# Learning what a Copia-like N-terminal domain asks of a nanobody

A tryptophan stands out at this site, set among helices with lysines close by and acidic and greasy patches further along. It belongs to our target, a Retrotransposon Copia-like N-terminal domain-containing protein from Pentapetalae. The binder is a nanobody, changed by a mutation or a few at a time, always starting from the best design so far, which we call the template. Structures and outcomes alike are computed: they reflect predicted interface quality, and no experiment stands behind them.

Target sequence: MVLVSKVLEGDNYSTWSRAMRISLSAKNKIGFVTVSIKPPSSTDDSFPLWQRCNDMVISWLLNSIHLNIASSVIYVETATEIWADLQERFSQGTIQEFIKSSETLWNMSRGNN

Starting nanobody: DVQLVESGGGLVQAGGSLGLSCAASGTIDSNSVMGWYRQAPGKQREMVATSINEGILRYADSAKGRFTISRDNAKNTVYLQMNSLKPEDTAVYYCNYVYDDDDDTFQDYWGQGTQVTVSS

Backbone model:
């Protein structure tokens, strides 16, 4: 199953994350990458079902990111952990690109006049 | 629809080994979750090992170091190698395949099970 048209490659986090949120929301699974669906106790009868659903969301995440990135998250237990890790690692580059773009537009405006 | 057929169960002495396989008769999504569960008489079905795609493997504490899950997506097959078997491993072993359909629910597919009996 393909949830996004382009896998996460490190420099497209902003676009990738928005597309991924839209797809997960359409499947009613966004709560597995946010705090809105909390894991039950490991001794609760509902834990095995939650774990399988969480694992399915992990499967979708792994298939939506570049193989080199996917290999670095194979030890995580939850979809929330993968999501938080990707945000921490890649969202800073998006912020830096936005700052540079704004400075470039400002400089172009001054230079072109 | 996906149908799952387990094989490889049987009677084995404690300390022995068995290899289980589970063949799927339908198309398997490459980004799927497959696993092995077991149920002993009078107990709830419990996870033994799970493969998330080919990248993440999970094991129950009772299986770590003794059992190995693997999968061959080209053959639509998941395997469980069980070594150093103990009498408490006696159970019916079930193959599981998790699939999400387009109506916002996921589907659990289960095999009929294969009996594993470990004698002391």
């Amino acid at each position: 199953m393909v949830l996004v048209s382009k896998v996460l490659e490190g420099d497209n986090y902003s676009t990738w994350s928005r597309a991924m949120r839209i797809s997960l929301s359409a499947k009613n699974k966004i709560g597995f990458v946010t705090v809105s669906i909390k894991p039950p106790s490991s001794t609760d009868d509902s834990f095995p079902l939650w774990q399988r659903c969480n694992d399915m969301v992990i499967s979708w995440l792994l298939n939506s990111i570049h193989l080199n990135i996917a290999s670095s998250v194979i030890y995580v237990e939850t979809a929330t952990e993968i999501w938080a890790d990707l945000q921490e690692r890649f969202s800073q580059g998006t912020i830096q690109e936005f700052i540079k773009s704004s400075e470039t537009l400002w400089n172009m405006s001054r230079g072109n006049n | 629809d996906v149908q799952l057929v387990e094989s490889g169960g049987g009677l084995v002495q404690a300390g022995g080994s068995l290899g289980l396989s589970c063949a799927a008769s339908g198309t398997i999504d490459s980004n799927s979750v497959m696993g092995w569960y077991r149920q002993a008489p009078g107990k709830q079905r419990e996870m033994v090992a799970t493969s998330i795609n080919e990248g993440i493997l999970r094991y129950a504490d009772s299986a770590k170091g003794r059992f190995t899950i693997s999968r061959d997506n080209a053959k639509n097959t998941v395997y469980l190698q069980m070594n150093s078997l103990k009498p408490e491993d006696t159970a019916v072993y079930y193959c599981n395949y998790v699939y999400d359909d387009d109506d916002d629910t996921f589907q659990d597919y289960w095999g009929q099970g294969t009996q594993v009996t470990v004698s002391s």

Numbering simply runs along each chain as shown, not by an antibody scheme. The tryptophan is the target's W60. In the starting model, the binder's third loop (CDR3) faces W60, K27 and R52 of the target, while its second loop (CDR2) covers D55, S59, L62, I74 and E77. The first loop (CDR1) reaches M1 and N63.

## 1. R to L at position 58

The binder with R to L at position 58 is predicted to be a weaker hit than the template. In CDR2, the template's R58 forms salt bridges with the target's D55 and E77 and hydrogen-bonds to the backbone of E77. Leucine has no charge to offer those acids, which probably explains the loss. The mutant's own contacts can't be read reliably, and the template stays as it was.

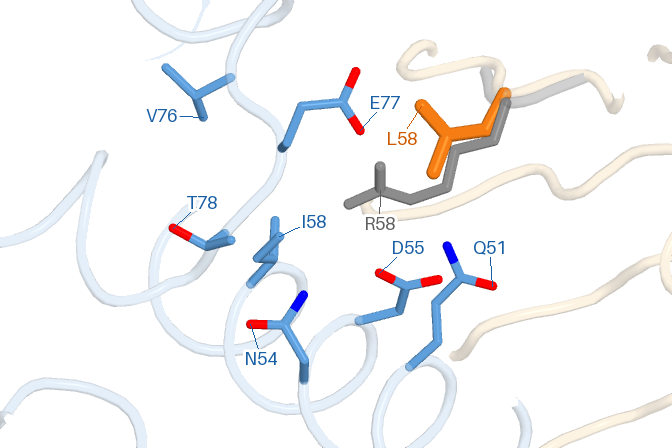
R to L at position 58 laid onto the earlier design's pose, near the target's Q51, D55 and E77, with the old side chain gray, the new one orange and the target's residues blue. The close-ups each come from a single predicted structure, whose polar contacts are dashed; the text counts only contacts that most of the models share.

## 2. I to H at 52, N to S at 53, D to Y at 104

Together, I to H at position 52, N to S at 53 and D to Y at 104 appear to impair predicted binding to the target. In the template, I52 rests against the target's D55, I58 and S59, and N53 hydrogen-bonds to S59. In CDR3, D104 touches K27 and bonds to N28. Histidine is more polar than isoleucine, which may suit I58 poorly, but three mutations arrived at once and the model gives no dependable view of their new contacts. None is kept.

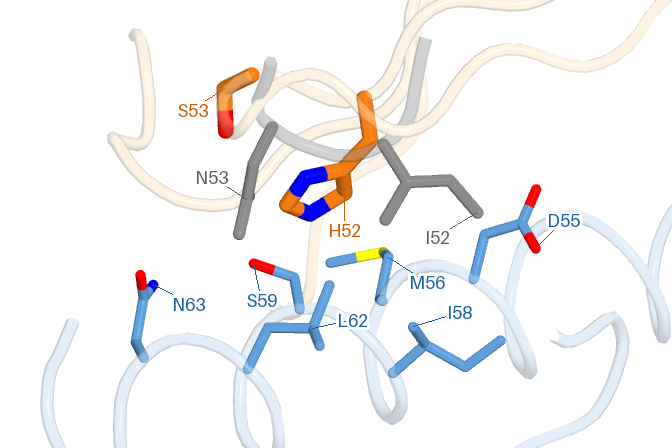
I to H at position 52 and N to S at 53, near the target's D55, I58, S59 and L62.

## 3. I to L at 56, N to D at 96, F to M at 106

In the mutant with I to L at position 56, N to D at 96 and F to M at 106, modelled recognition of the target is poorer. The template's I56 sits on the target's L62 and I74, F106 covers L49 and C53, and N96 only grazes R52. An acid near R52 looks reasonable on paper, and the other two swaps keep a greasy side chain. The contacts don't explain this result, and the template is unchanged.

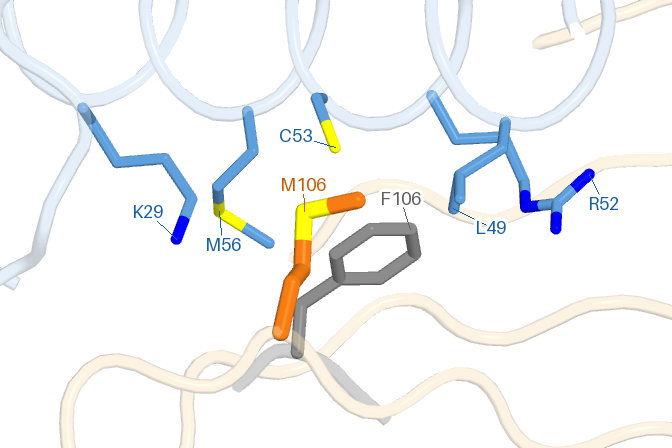
F to M at position 106, near the target's L49, R52, C53 and M56.

## 4. V to R at 33, G to D at 55, D to T at 100

Seemingly, the mutant with V to R at position 33, G to D at 55 and D to T at 100 has a lower predicted affinity than the template. V33 touches the target's D55 and M56, G55 barely meets I74, and D100 pairs with K27 while resting on W60. Threonine can't replace that negative charge, a likely part of the problem, though the trial can't separate the three mutations. The template carries on without them.

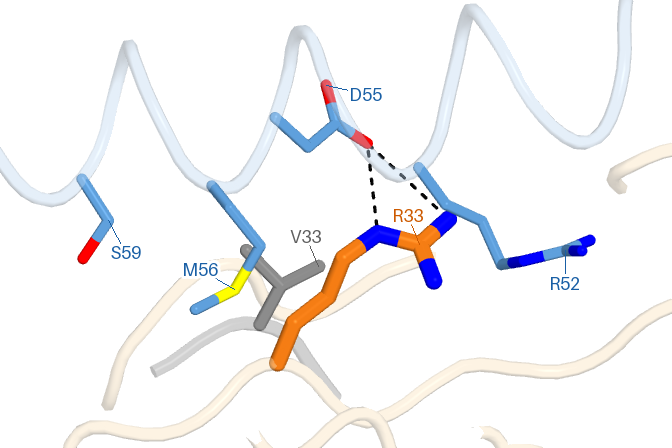
V to R at position 33, near the target's R52, D55, M56 and S59.

## 5. N to Q at 53, G to V at 55, I to F at 56

Swapped into the template, N to Q at position 53, G to V at 55 and I to F at 56 leave predicted binding about the same. Q53 still bonds to the target's S59 and adds a bond to its backbone. F56 keeps L62 and I74 and extends to I58 and V76, while V55 touches I74 as lightly as glycine did. Elsewhere, R58 loses its packing against D55. The gains and the loss may roughly cancel. The mutant is not carried forward.

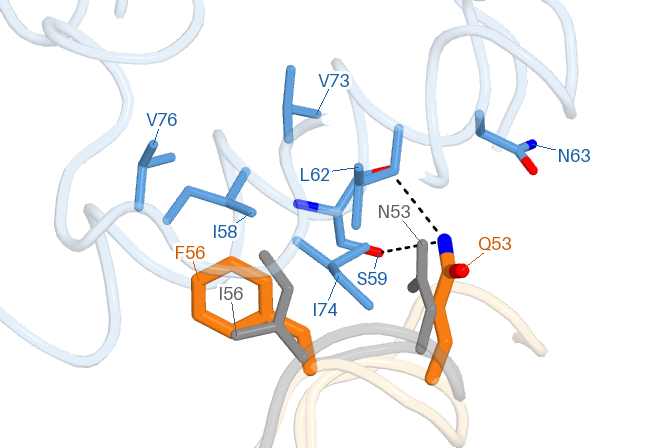
N to Q at position 53 and I to F at 56, near the target's I58, S59, L62, I74 and V76.

## 6. F to Y at position 106

The binder with F to Y at position 106 is expected to be a weaker hit than the template. F106 lies against the target's L49 and C53. Tyrosine keeps the ring but adds a polar hydroxyl, which may be unwelcome there. No trustworthy contacts are available for the mutant to test that idea, and F106 remains.

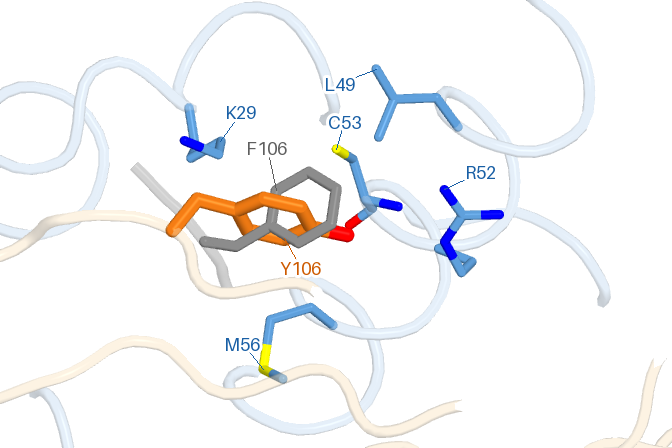
F to Y at position 106, near the target's K29, L49, R52, C53 and M56.

## 7. N to H at 31, I to F at 56, D to E at 104

Together, N to H at position 31, I to F at 56 and D to E at 104 appear to improve predicted binding to the target. H31 keeps N31's contacts with the target's S59 and N63. F56 adds I58 to L62 and I74, plausibly because its ring is larger. E104 keeps a bond to N28 but gives up K27 and K29. R58 gains Q51 and loses its packing on D55, and N53 lets go of S59. The trial doesn't say which mutation helps. All three enter the template.

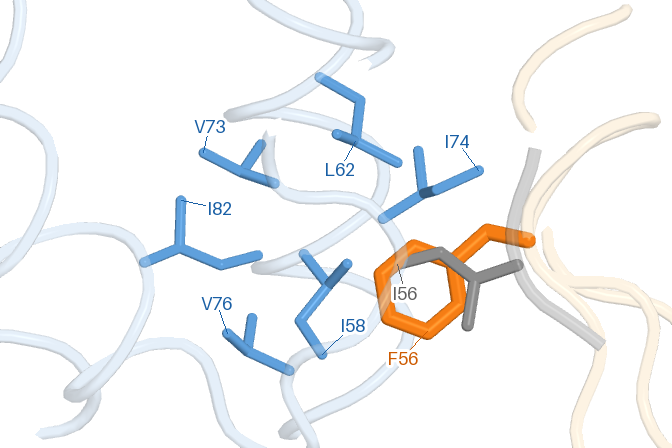
I to F at position 56, near the target's I58, L62, I74 and V76.

## 8. I to R at position 52

In the mutant with I to R at position 52, predicted recognition of the target is poorer. I52 still sits against the target's D55, I58 and S59. Arginine might have been attracted to D55, but its long, charged side chain is probably a poor match for I58. How it actually sits is unclear in the model. I52 stays.

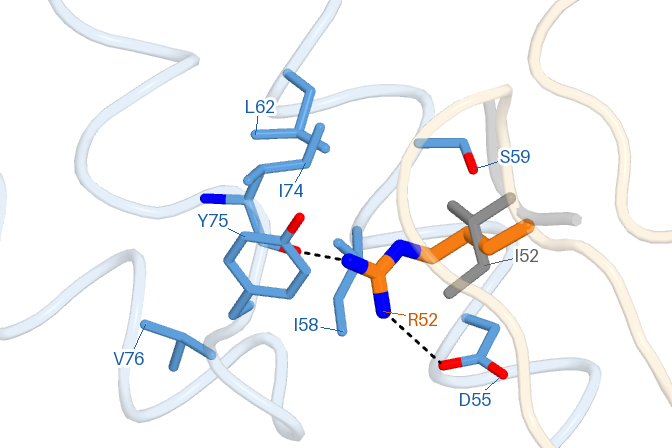
I to R at position 52, near the target's D55, I58, S59, L62 and I74.

## 9. D to E at 29, I to Y at 52, R to H at 58

Seemingly, the mutant with D to E at position 29, I to Y at 52 and R to H at 58 has a far lower predicted affinity than the template. D29 hydrogen-bonds to the backbone of the target's M1, and R58 pairs with D55 and E77. Histidine is shorter than arginine and often uncharged, so it likely pairs less well with those acids. The share of each mutation is unknown, and all three are dropped.

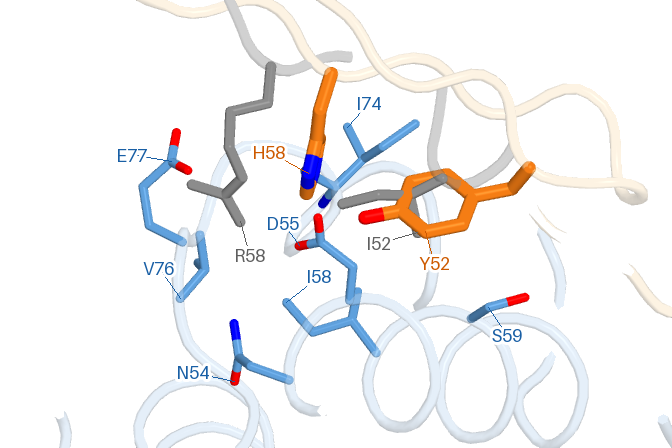
I to Y at position 52 and R to H at 58, near the target's D55, I58, S59 and E77.

## 10. N to A at 53, N to S at 96, D to L at 108

Swapped into the template, N to A at position 53, N to S at 96 and D to L at 108 boost predicted binding to the target. A53 now rests on the target's L62, which N53 barely reached; a small nonpolar side chain plausibly suits that leucine. S96 has no steady contact. L108 lies on R52, replacing D108's salt bridge. R58 regains D55, F106 gains a backbone bond to R52, and V33 loses D55. The three can't be ranked against each other, and all become part of the template.

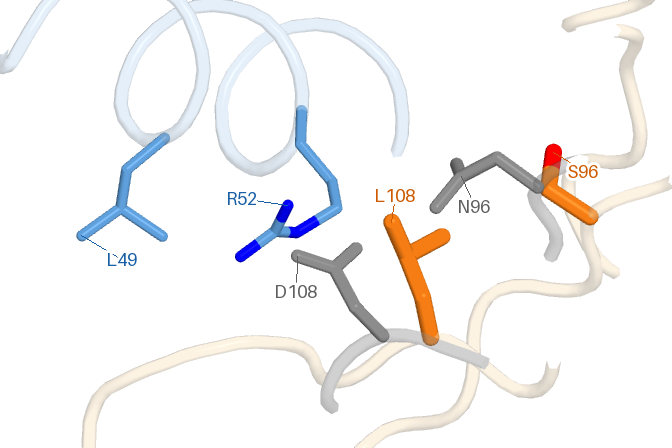
N to S at position 96 and D to L at 108, near the target's L49 and R52.

## 11. I to W at position 52

The binder with I to W at position 52 is predicted to be a far weaker hit than the template. I52 touches the target's D55, I58 and S59, and its backbone bonds to S59. Tryptophan is greasy too, so its much greater bulk is the likelier trouble. The model can't place the mutant dependably. The template keeps I52.

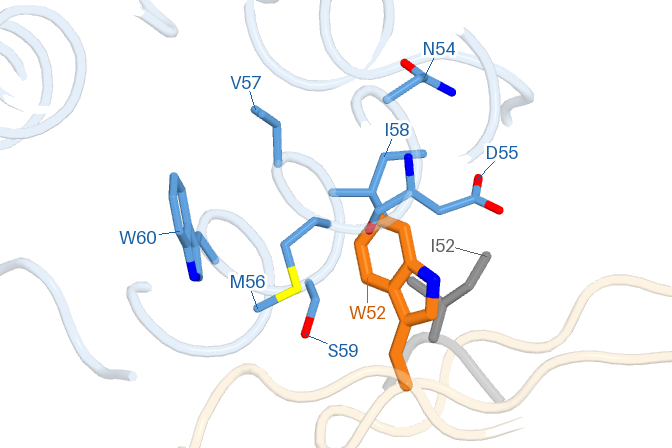
I to W at position 52 laid onto the earlier design's pose, near the target's D55, I58, S59 and W60.

## 12. H to N at 31, E to D at 104, L to D at 108

H to N at position 31, E to D at 104 and L to D at 108, each a return to the starting residue, together appear to impair predicted binding to the target. H31 touches M1, V2 and N63 of the target; the smaller N31 keeps only its backbone bond to S59, a plausible cost. D104 trades a backbone bond to K29 for contact with K27. D108 regains its salt bridge with R52, and Y37 now reaches Q51 and R52, yet the mutant still falls short. A53 also loses L62, and D29 loses M1. The template holds.

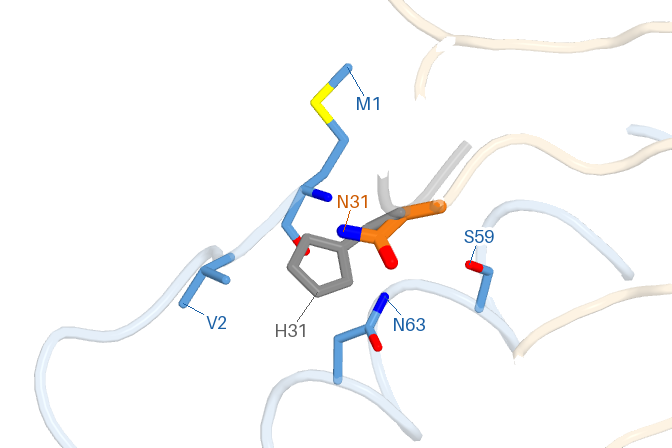
H to N at position 31, near the target's M1, V2, S59 and N63.

## 13. V to I at 33, F to M at 56, R to W at 58

In the mutant with V to I at position 33, F to M at 56 and R to W at 58, modelled recognition of the target is far poorer. V33 touches the target's M56, F56 covers I58, L62 and I74, and R58 again pairs with D55 and E77. Tryptophan can't supply R58's positive charge, a probable contributor, though the other mutations may matter too. Nothing is carried forward.

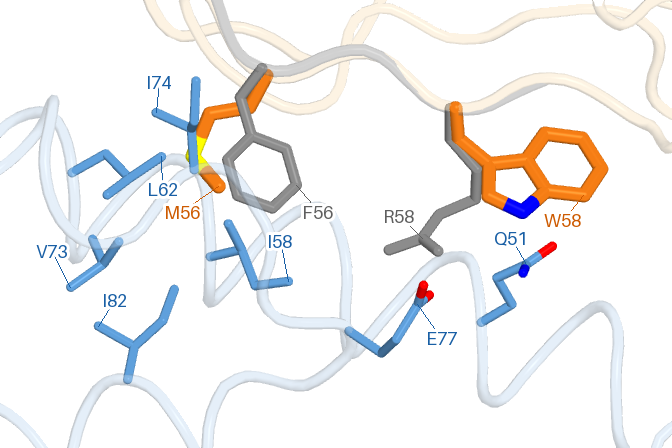
F to M at position 56 and R to W at 58 laid onto the earlier design's pose, near the target's Q51, I58, L62, I74 and E77.

## 14. E to S at position 104

Seemingly, the mutant with E to S at position 104 has about the same predicted affinity as the template. The backbone bond to the target's K29 survives, and S104 also touches N28. Since the small, uncharged serine does as well, a negative charge here is probably not essential. The template keeps E104.

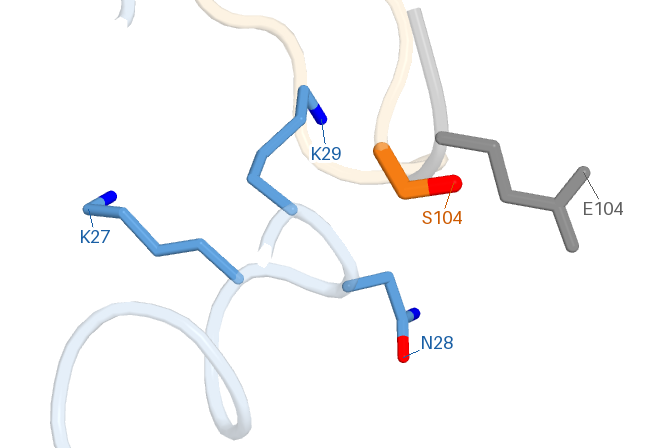
E to S at position 104, near the target's K27, N28 and K29.

## 15. L to R at position 108

Swapped into the template, L to R at position 108 impairs predicted binding to the target. L108 rests on the target's R52. The new arginine still touches it, but now two positive charges sit close together and probably repel. V33 gains D55, while R58 loses its packing on Q51 and D55. L108 stays.

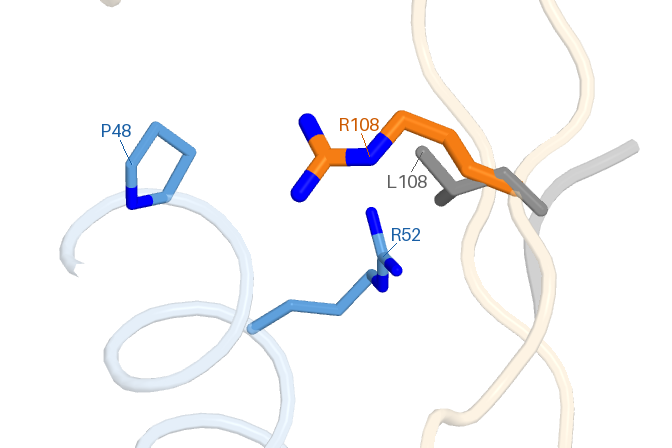
L to R at position 108, near the target's P48 and R52.

## 16. F to V at position 106

The binder with F to V at position 106 is predicted to be a far stronger hit than the template. F106 touches the target's K29, C53, M56 and W60; V106 settles on R52, C53 and M56. Around it, D100 gains a salt bridge with K29, while the backbones of D102 and T105 bond to N28 and K29. V98 loses R52, and E104 loses its backbone bond to K29. The smaller side chain may let CDR3 sit better against the target. As the only mutation, it earns the credit and joins the template.

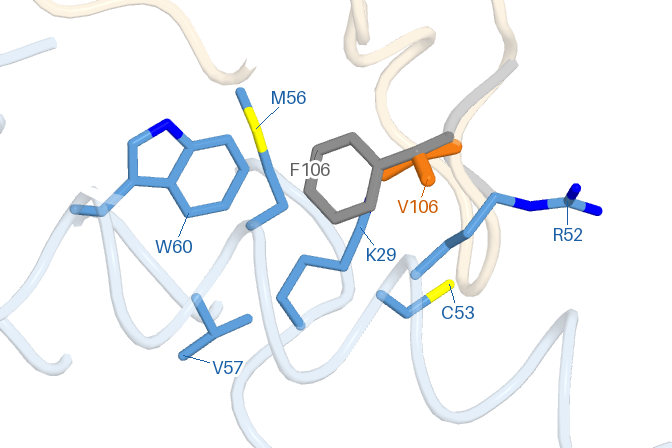
F to V at position 106, near the target's K29, R52, C53, M56 and W60.

## 17. I to W at 52, A to N at 53, L to D at 108

Together, I to W at position 52, A to N at 53 and L to D at 108 appear to impair predicted binding to the target by a wide margin. I52 holds the target's D55, I58 and S59, A53 rests on L62, and L108 lies on R52. The bulk of tryptophan is again a likely culprit, as it was when tested alone, but the other two may add to the harm. The template is untouched.

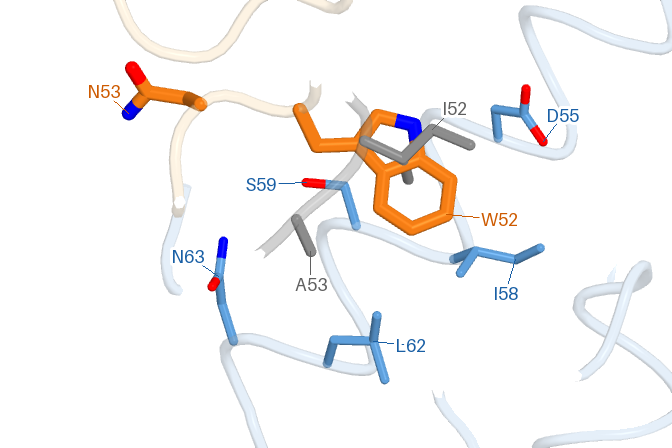
I to W at position 52 and A to N at 53, near the target's D55, I58, S59 and L62.

## 18. V to A at 33, I to W at 52, G to Y at 55

In the mutant with V to A at position 33, I to W at 52 and G to Y at 55, predicted recognition of the target is far poorer. V33 touches the target's M56, and G55 only brushes I74. W52 brings the same excess of size where I52 meets I58 and S59, so it probably accounts for some of the loss. What A33 and Y55 do can't be told. The template stands.

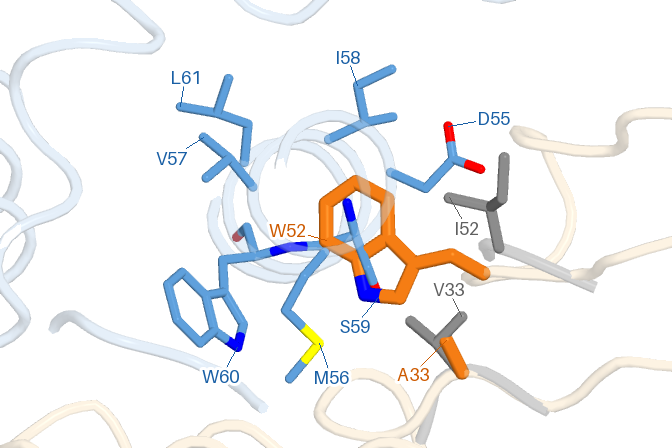
V to A at position 33 and I to W at 52 laid onto the earlier design's pose, near the target's D55, M56, I58 and S59.

## 19. I to L at 52, D to Y at 100, T to I at 105

Seemingly, the mutant with I to L at position 52, D to Y at 100 and T to I at 105 has a far lower predicted affinity than the template. D100 pairs with the target's K27 and K29 and rests on W60, while T105's backbone bonds to K29. Tyrosine lacks the charge to pair with the lysines, which plausibly hurts. Whether L52 or I105 also does harm is unresolved. The template remains the best design.

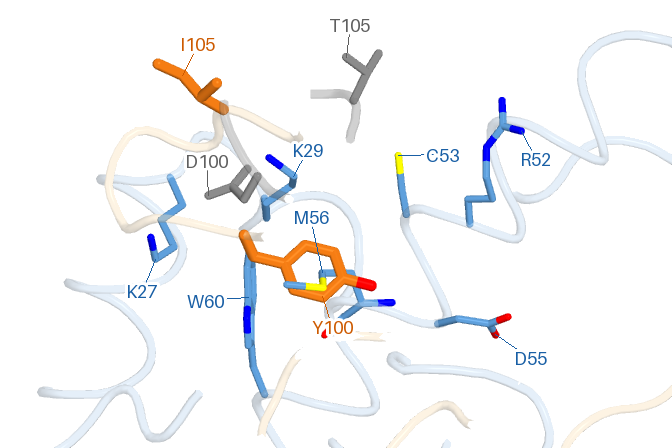
D to Y at position 100 and T to I at 105 laid onto the earlier design's pose, near the target's K27, K29 and W60.

## The best design

The overall best is the mutant that gained V106. It differs from the starting nanobody by H31, A53, F56, S96, E104, V106 and L108, and is predicted to be far better than that start.

Final nanobody: DVQLVESGGGLVQAGGSLGLSCAASGTIDSHSVMGWYRQAPGKQREMVATSIAEGFLRYADSAKGRFTISRDNAKNTVYLQMNSLKPEDTAVYYCSYVYDDDDETVQLYWGQGTQVTVSS

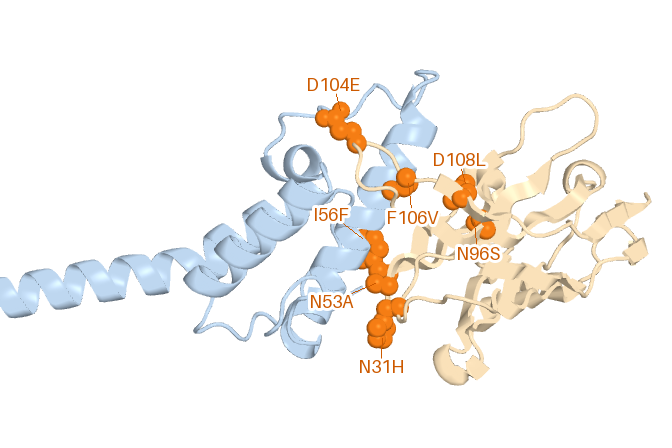
The whole final complex, with the target pale blue, the binder pale orange and the side chains that differ from the start as orange spheres.

## What this target wants from a binder

The predictions favor a binder that matches charge at two places and stays greasy, and modest in size, between them. At position 58, keep arginine for the target's D55 and E77: leucine alone loses, and histidine and tryptophan fall in groups that fare far worse. At position 100, keep aspartate for K27 and K29, though its replacements were only tried alongside other mutations.

Position 52 favors isoleucine against I58 and S59. Arginine alone is worse and tryptophan alone far worse, so avoid both charge and bulk. Position 106 favors valine by C53 and M56; it clearly beats phenylalanine, which itself beats tyrosine.

Position 108 seems to prefer leucine on R52. Arginine there is a poor choice, and aspartate's salt bridge never accompanied a gain, though aspartate was only tested in groups. Phenylalanine at 56, alanine at 53 and histidine at 31 all arrived in improved groups, so they are sensible choices rather than proven ones. Position 104 looks forgiving, since serine matches glutamate.